The surface this binder covers is made mostly of loops, where exposed phenylalanine, leucine and alanine side chains are bordered by lysines and arginines. It belongs to a flavodoxin-like domain-containing protein from Hadesarchaea archaeon.

Target sequence: MPAVVVYYSRTGNTKKIAEAIARGAKARCEPVEKAEEVMRGADLFFIGTPVHSFGPSRPILEFLRKTDWSGKKVALFCTYAALGNRRTLRKMAREIEKRGGKVVGEFWCKGRFKFLRKGKPDAEDERKAEEFGRKVVSGQGTS

The starting design, an 86-residue minibinder: FKKLFKGLDNYEPIYLALAQLIEDFPPEELNSPESIKKFKEKEEEFKEEVEENGDEFTEKQKKKIKKFVDSEEGRKELIEFYKMIN

Here is the predicted structure of the unmutated complex.
Amino acid sequence: MPAVVVYYSRTGNTKKIAEAIARGAKARCEPVEKAEEVMRGADLFFIGTPVHSFGPSRPILEFLRKTDWSGKKVALFCTYAALGNRRTLRKMAREIEKRGGKVVGEFWCKGRFKFLRKGKPDAEDERKAEEFGRKVVSGQGTS
Amino acid sequence: FKKLFKGLDNYEPIYLALAQLIEDFPPEELNSPESIKKFKEKEEEFKEEVEENGDEFTEKQKKKIKKFVDSEEGRKELIEFYKMIN
């Protein structure tokens, strides 16, 4: 089952994790600005955002709201400083489920914030993200 | 600010959580009853998030973070913190 990773990233945290997930899922990985090109022909999506004000970024929220998710399975991910990861994914899940989609996985990872945590996401975080991508794809193929 | 949390384990996540709280509230915008009410609503949201993210924070840390944001001194420290990170 071909999968697509769609993300928004301002500072690079979410992009790094999105690319790792895409490696594990053997999926195309595109920023949300290019999502329309890759929506056709895929039934499994990974959608990722940085946490902004304890919720999804505006570009991701708008993308979720304008898309018909009927027949689609979605795994969600975010990067965050310290808080808001669960609340963000819950808000994204609501938007998707309201529009016919099924949420099949969640992942979060701490990232760099200004001068703090300069090494995050690190190689272990990327390995975990890659495993998440692999497991989600594998889980959809076994039933 | 640093002195208030010095000596606690896992100091960096506390610092980052407080930075997340204040980042959207420039000091010049906390000068009316309406803007202060909005910030207090965000503080309540923040305290809920601290409880939900319990694996990262000990119960002692959670209590100290919440006490800090409920205090007048804590709010003043957060404003100075905003200036430092921006």

Every structure and every verdict on binding here comes from prediction, not measurement. Each variant is built on the current lead, initially the starting design, and all substitutions are in the binder.

## Variant 1: E48L

The model suggests that E48L leaves affinity for the target about where it was. On helix 2, E48 forms a salt bridge with target R87, whereas leucine finds no lasting partner. Binder E49 also loses its bridge to R87, so these charge pairs appear dispensable. The starting design remains the current lead.

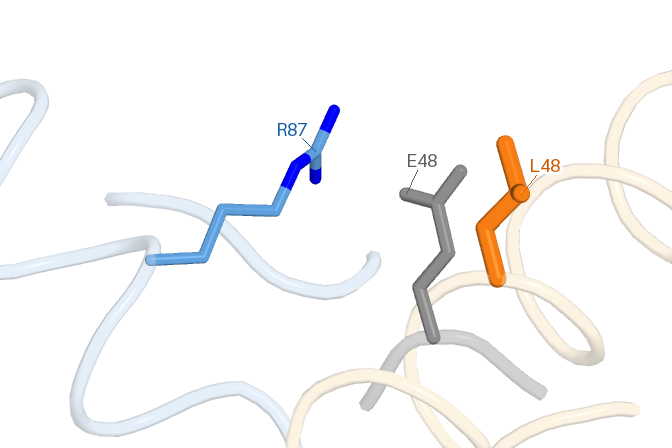
E48L beside target R87, with the old side chain gray, the new one orange and the target's residues blue. Here and below, any dashes link polar atoms that lie close in one sampled model; only those that persist from model to model count as bonds in the text.

## Variant 2: L16R, Q20S, E49R, N53M

With L16R, Q20S, E49R and N53M together, predicted binding suffers badly. Originally, binder L16 lies against target F113, L116 and R117, while the other three all touch target L83. The variant cannot be placed reliably. Its arginines may be repelled by target R117 and R87, but no single substitution can be blamed.

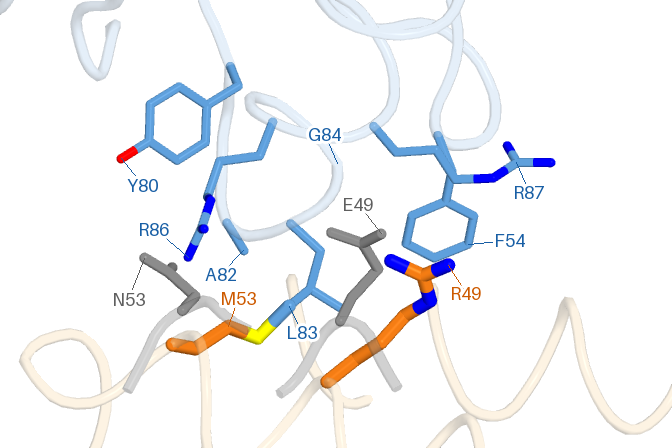
E49R and N53M, with target residues including F54, L83 and R87.

## Variant 3: E12D, Q20V, D24Q, V50F

The affinity of the E12D, Q20V, D24Q and V50F variant is estimated to be far lower than that of the current lead. Binder E12 and V50 only graze the target, but Q20 hydrogen-bonds to the backbone of target A82 and L83, and D24 to target S53. Disturbing those bonds is a plausible cause, though no dependable complex emerges to confirm it.

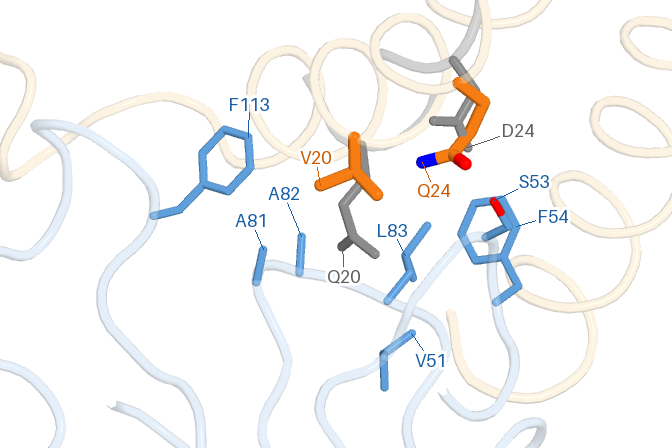
Q20V and D24Q, with target residues including S53, A82 and L83.

## Variant 4: Q20L

The model suggests that Q20L leaves affinity lower than before. Besides bonding to the target backbone, this helix 1 glutamine nestles against target F54, A81 and L83. Leucine is similar in size but has no amide, and the binding position becomes uncertain. Despite its hydrophobic surroundings, the site seems to need a hydrogen-bonding side chain.

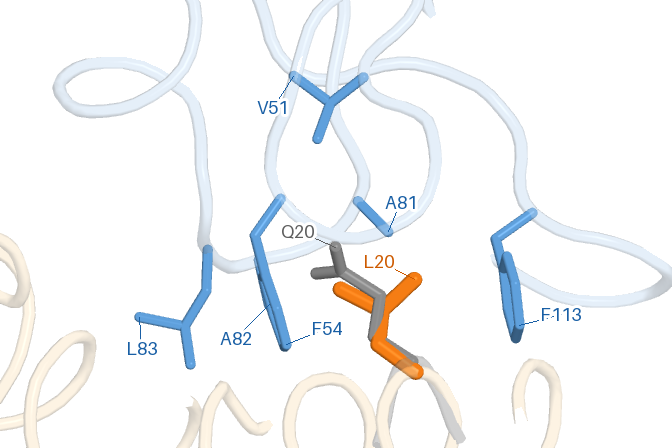
Q20L among target F54, A81, A82 and L83.

## Variant 5: E12W, P13I, L16Y, F46L

On combining E12W, P13I, L16Y and F46L, modelled binding suffers severely. Binder E12 and P13 are marginal to the interface, while L16 meets the target's F113 loop and F46 rests on target F54 and L83. Larger side chains may crowd helix 1, or leucine may replace F46 poorly. Without a credible arrangement, these possibilities stay unresolved.

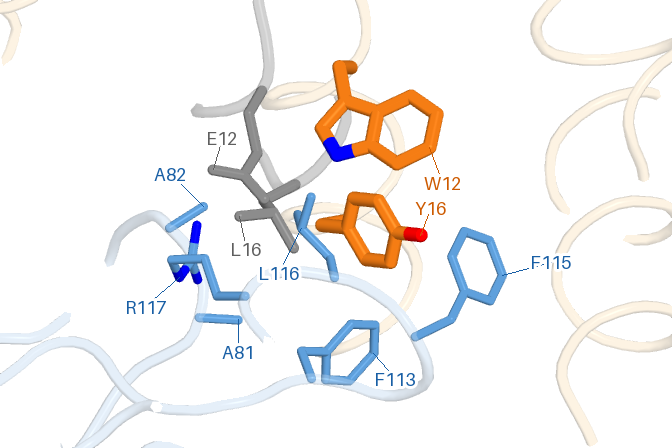
L16Y and E12W near target F113, L116 and R117.

## Variant 6: N53L

The N53L variant's affinity is estimated to be lower than that of the current lead. Binder N53 touches target L83 from a loop, and with leucine there the model settles on no clear complex. Matching one leucine with another looks attractive, but this loop position may prefer a polar group.

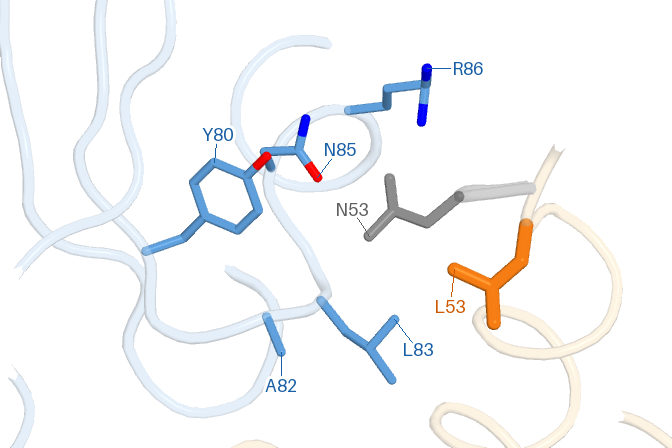
N53L near target Y80, L83 and N85.

## Variant 7: Y15F

The model suggests that Y15F leaves affinity essentially unchanged. Either ring reaches from helix 1 to lie against target L116, so the tyrosine hydroxyl seems to add little. The substitution is not kept.

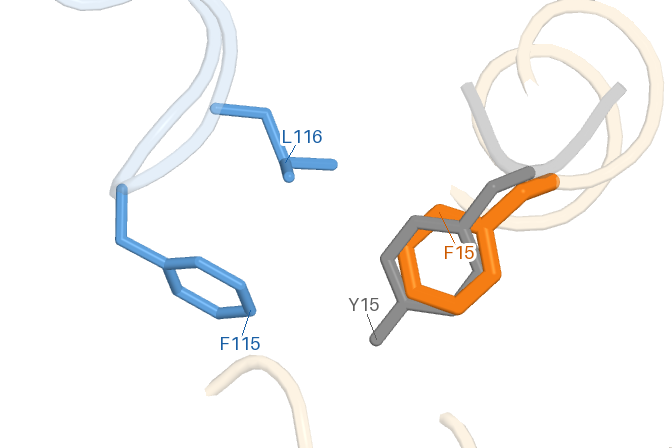
Y15F beside target F115 and L116.

## Variant 8: Y15G

As for Y15G, predicted binding is largely unaffected. Glycine gives up the contact with target L116 at no evident cost, implying that the whole ring is expendable. A visible contact need not be a useful one. The current lead stands.

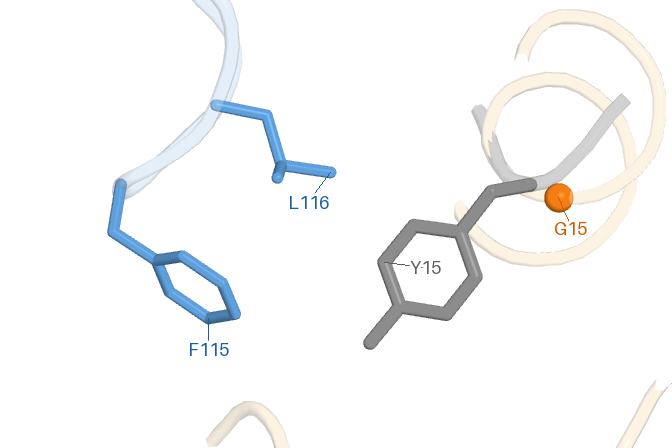
Y15G, shown with target F115 and L116.

## Variant 9: N53Q

The N53Q variant's affinity is estimated to be close to that of the current lead, which stays. Glutamine preserves both the amide and the contact with target L83. Set beside N53L, this suggests that polarity matters more here than exact length.

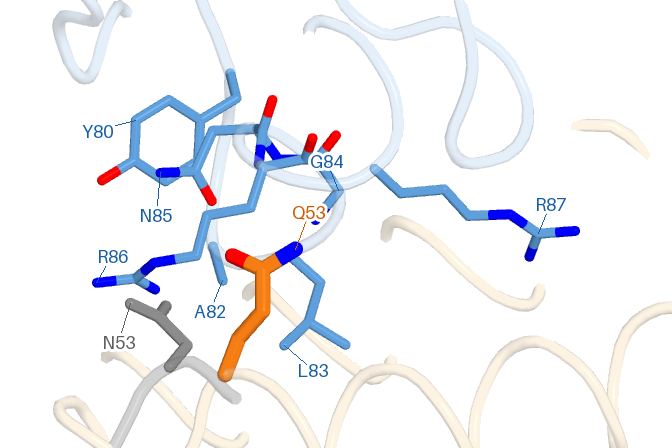
N53Q with target L83 and its neighbours.

## Variant 10: Y15R

The model suggests that Y15R leaves affinity higher than before. Arginine drops the contact with target L116 and holds no steady one of its own. Elsewhere, binder E12 gains a salt bridge to target R117 and binder L16 reaches target A81, while binder E49 loses its bridge to target R87. Since glycine brings no gain, removing the ring is not enough, and arginine may help indirectly. This variant becomes the current lead.

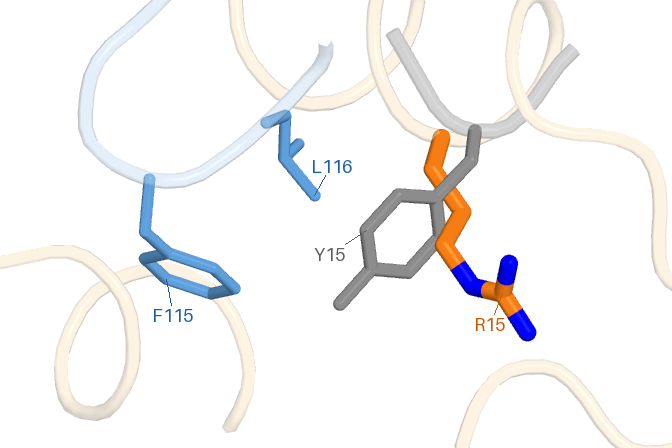
Y15R near target F115 and L116.

## Variant 11: E49L

With E49L, predicted binding improves. On helix 2, the glutamate lies against target F54, L83 and R87 and hydrogen-bonds to the backbone of G84. Leucine gives up that bond but packs against all four, and binder E45 now touches target F54. A nonpolar side chain probably suits this hydrophobic patch better than a carboxylate, which is costly to take out of water. E49L joins Y15R in the current lead.

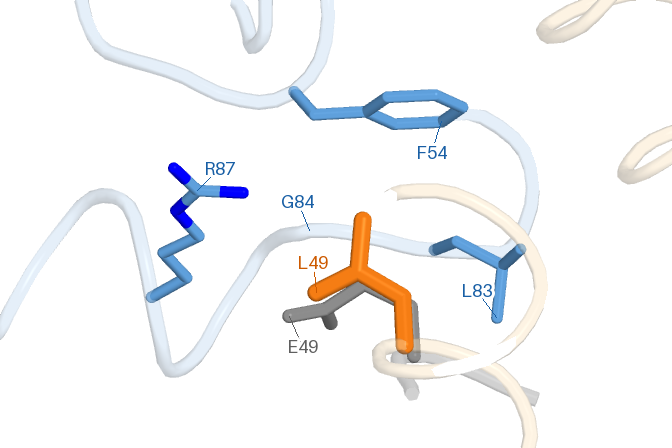
E49L among target F54, L83, G84 and R87.

## Variant 12: E23P

The E23P variant's affinity is estimated to be far below that of the current lead. Binder E23 leans on target F113, a contact proline does not sustain. Binder D24, F46 and E12 also lose their respective interactions with target S53, F54 and R117. Proline lacks a backbone NH and may distort the end of helix 1, which would explain why a new hydrogen bond from binder N53 to target N85 cannot compensate.

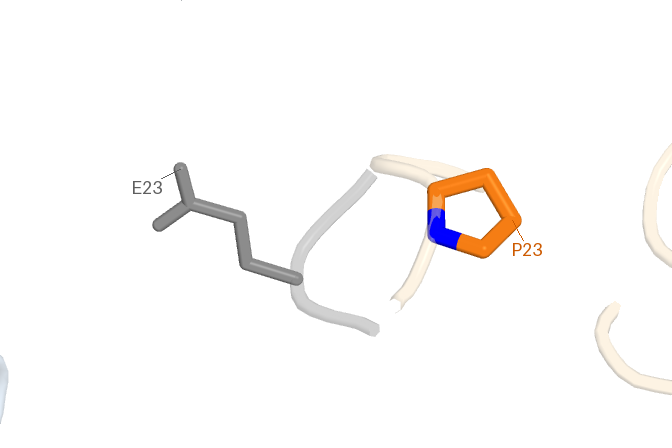
E23P, with the old binder laid onto the new pose and no target residue near enough to draw.

## Variant 13: A17V

The model suggests that A17V lowers affinity. On helix 1, alanine sits against target L83, and valine reaches A82 as well. New contacts appear, including a salt bridge from binder E23 to target K114, but binder E12 and L16 let go of target R117 and A81, respectively. The branched side chain may nudge the helix out of a close fit.

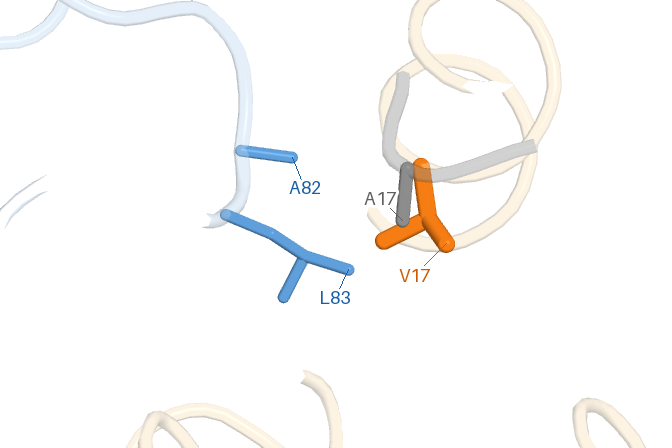
A17V beside target A82 and L83.

## Variant 14: P13L, A19M, K42N, E45T

When P13L, A19M, K42N and E45T are combined, computed binding improves. On helix 1, L13 now packs against target A82, and M19 extends alanine's contact with target F113 to L116. On helix 2, N42 and T45 still touch target F54, with threonine packing against target R87 in place of a salt bridge.

Binder I85 gains contact with target F113 and a backbone hydrogen bond to K114, while the links from binder E12 to target R117 and binder L16 to target A81 disappear. Broader hydrophobic coverage may explain the gain, but the credit cannot be divided. All four substitutions enter the current lead.

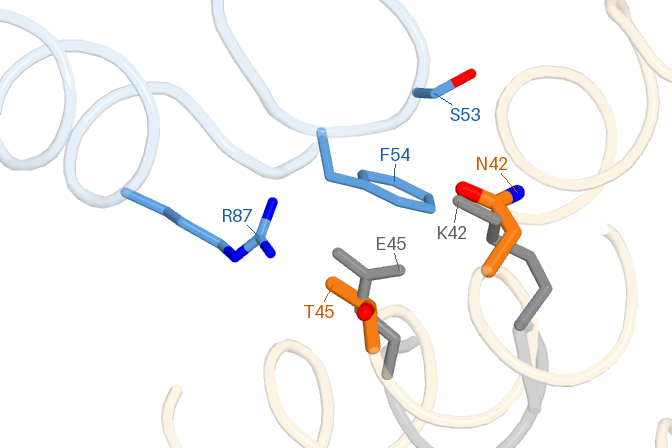
E45T and K42N with target S53, F54 and R87.

## Variant 15: R15Y, L16R, Q20H, E23P

With R15Y, L16R, Q20H and E23P, affinity is estimated to be far lower than that of the current lead. The set reverses Y15R, puts a charge beside target F113 and L116, replaces the amide that bonds to the target backbone, and repeats the proline. No trustworthy complex results. E23P alone is costly in an earlier lead, but the others may contribute.

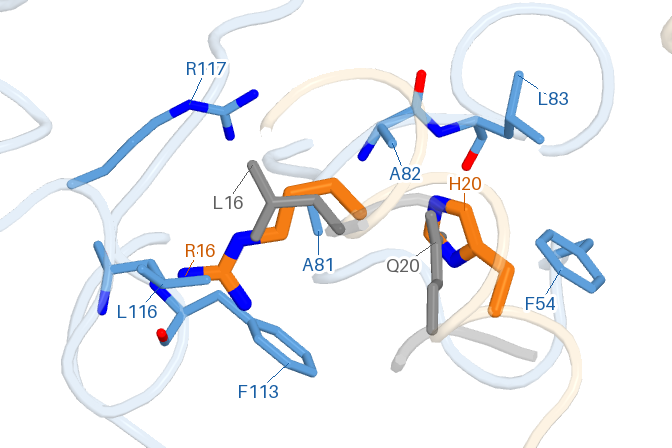
Q20H and L16R laid onto the earlier design's pose, near target F54, L83, F113 and L116.

## Variant 16: L16P

The model suggests that L16P leaves affinity lower than before. Proline keeps leucine's contact with target L116 and adds A81, but loses F113, as does binder I85. Poorer coverage of that ring and strain in helix 1 are both reasonable explanations.

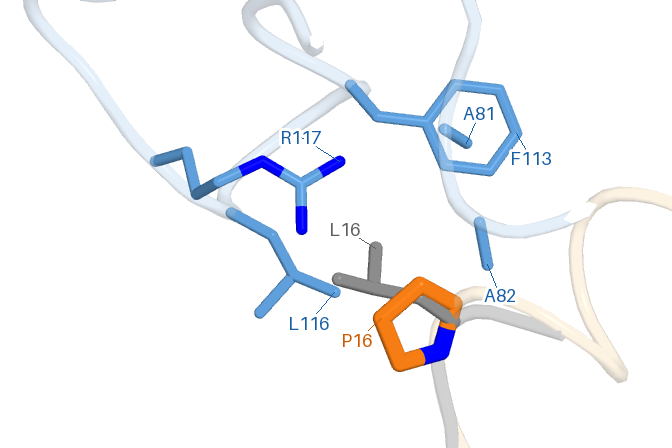
L16P among target A81, F113 and L116.

## Variant 17: L21V

In the case of L21V, predicted binding suffers greatly. Both side chains merely brush target F54, so direct contacts do not explain the result. On helix 4, binder M84 parts from target F115, and binder I85 loses target F113 and its hydrogen bond to K114. Perhaps L21 supports the fold that positions this helix.

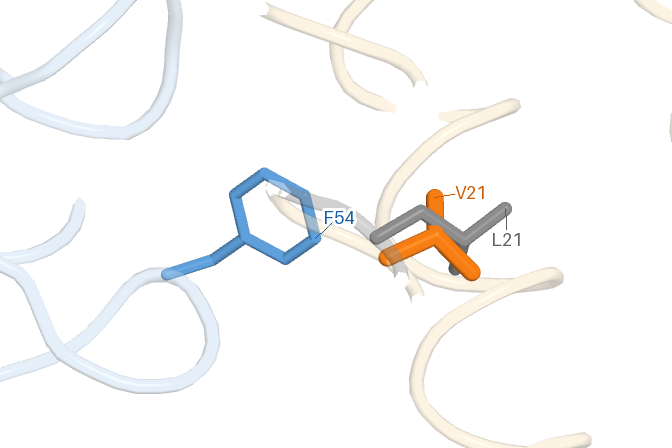
L21V beside target F54.

## Variant 18: F46M

The F46M variant's affinity is estimated to be much lower than that of the current lead. Methionine still touches target F54 and L83 from helix 2, yet the same helix 4 contacts vanish as with L21V. A flexible chain may fail to brace the interface as a rigid aromatic ring does.

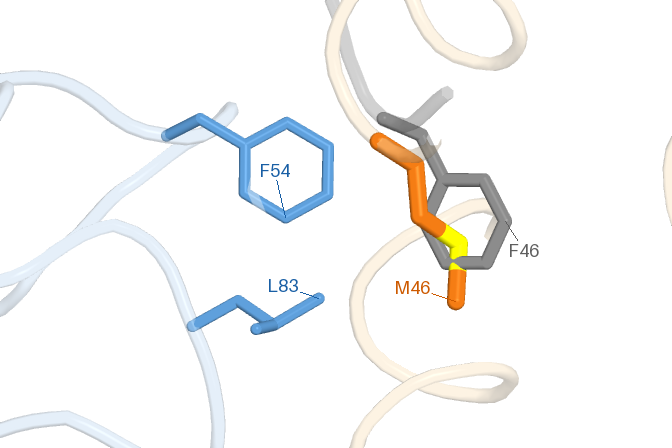
F46M with target F54 and L83.

## The resulting design

The best design is variant 14, carrying P13L, Y15R, A19M, K42N, E45T and E49L. It is predicted to bind far better than the starting design, and its interface is modelled with confidence.

Final sequence: FKKLFKGLDNYELIRLALMQLIEDFPPEELNSPESIKKFKENEETFKELVEENGDEFTEKQKKKIKKFVDSEEGRKELIEFYKMIN

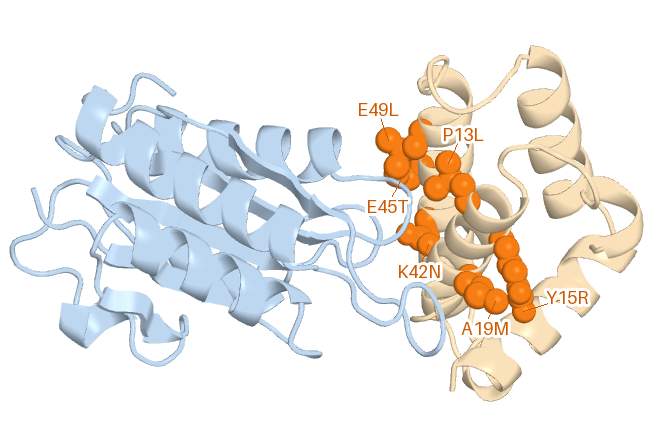
The whole final complex, with the target pale blue, the binder pale orange and side chains that differ from the start as orange spheres.

## What this target wants

The predictions favor hydrophobic coverage of two target patches. Around target F54 and L83, they prefer a binder with a small A17, an aromatic F46 and a nonpolar L49. Along the target loop from F113 to L116, binder L16, M19, M84 and I85 supply the packing, although M19, like L13, N42 and T45, is supported only as part of a group.

Among polar binder residues, they favor Q20 for its bonds to the backbone of target A82 and L83, an amide at position 53, and arginine at 15. Binder D24 and E56 pair with target S53 and K110, though neither is tested alone, while salt bridges to target R87 appear optional.

The changes to avoid, on these predictions, are proline at binder positions 16 or 23, leucine in place of the amides at 20 or 53, extra bulk at 17, loss of the ring at 46, and shortening L21, which matters despite scarcely reaching the target.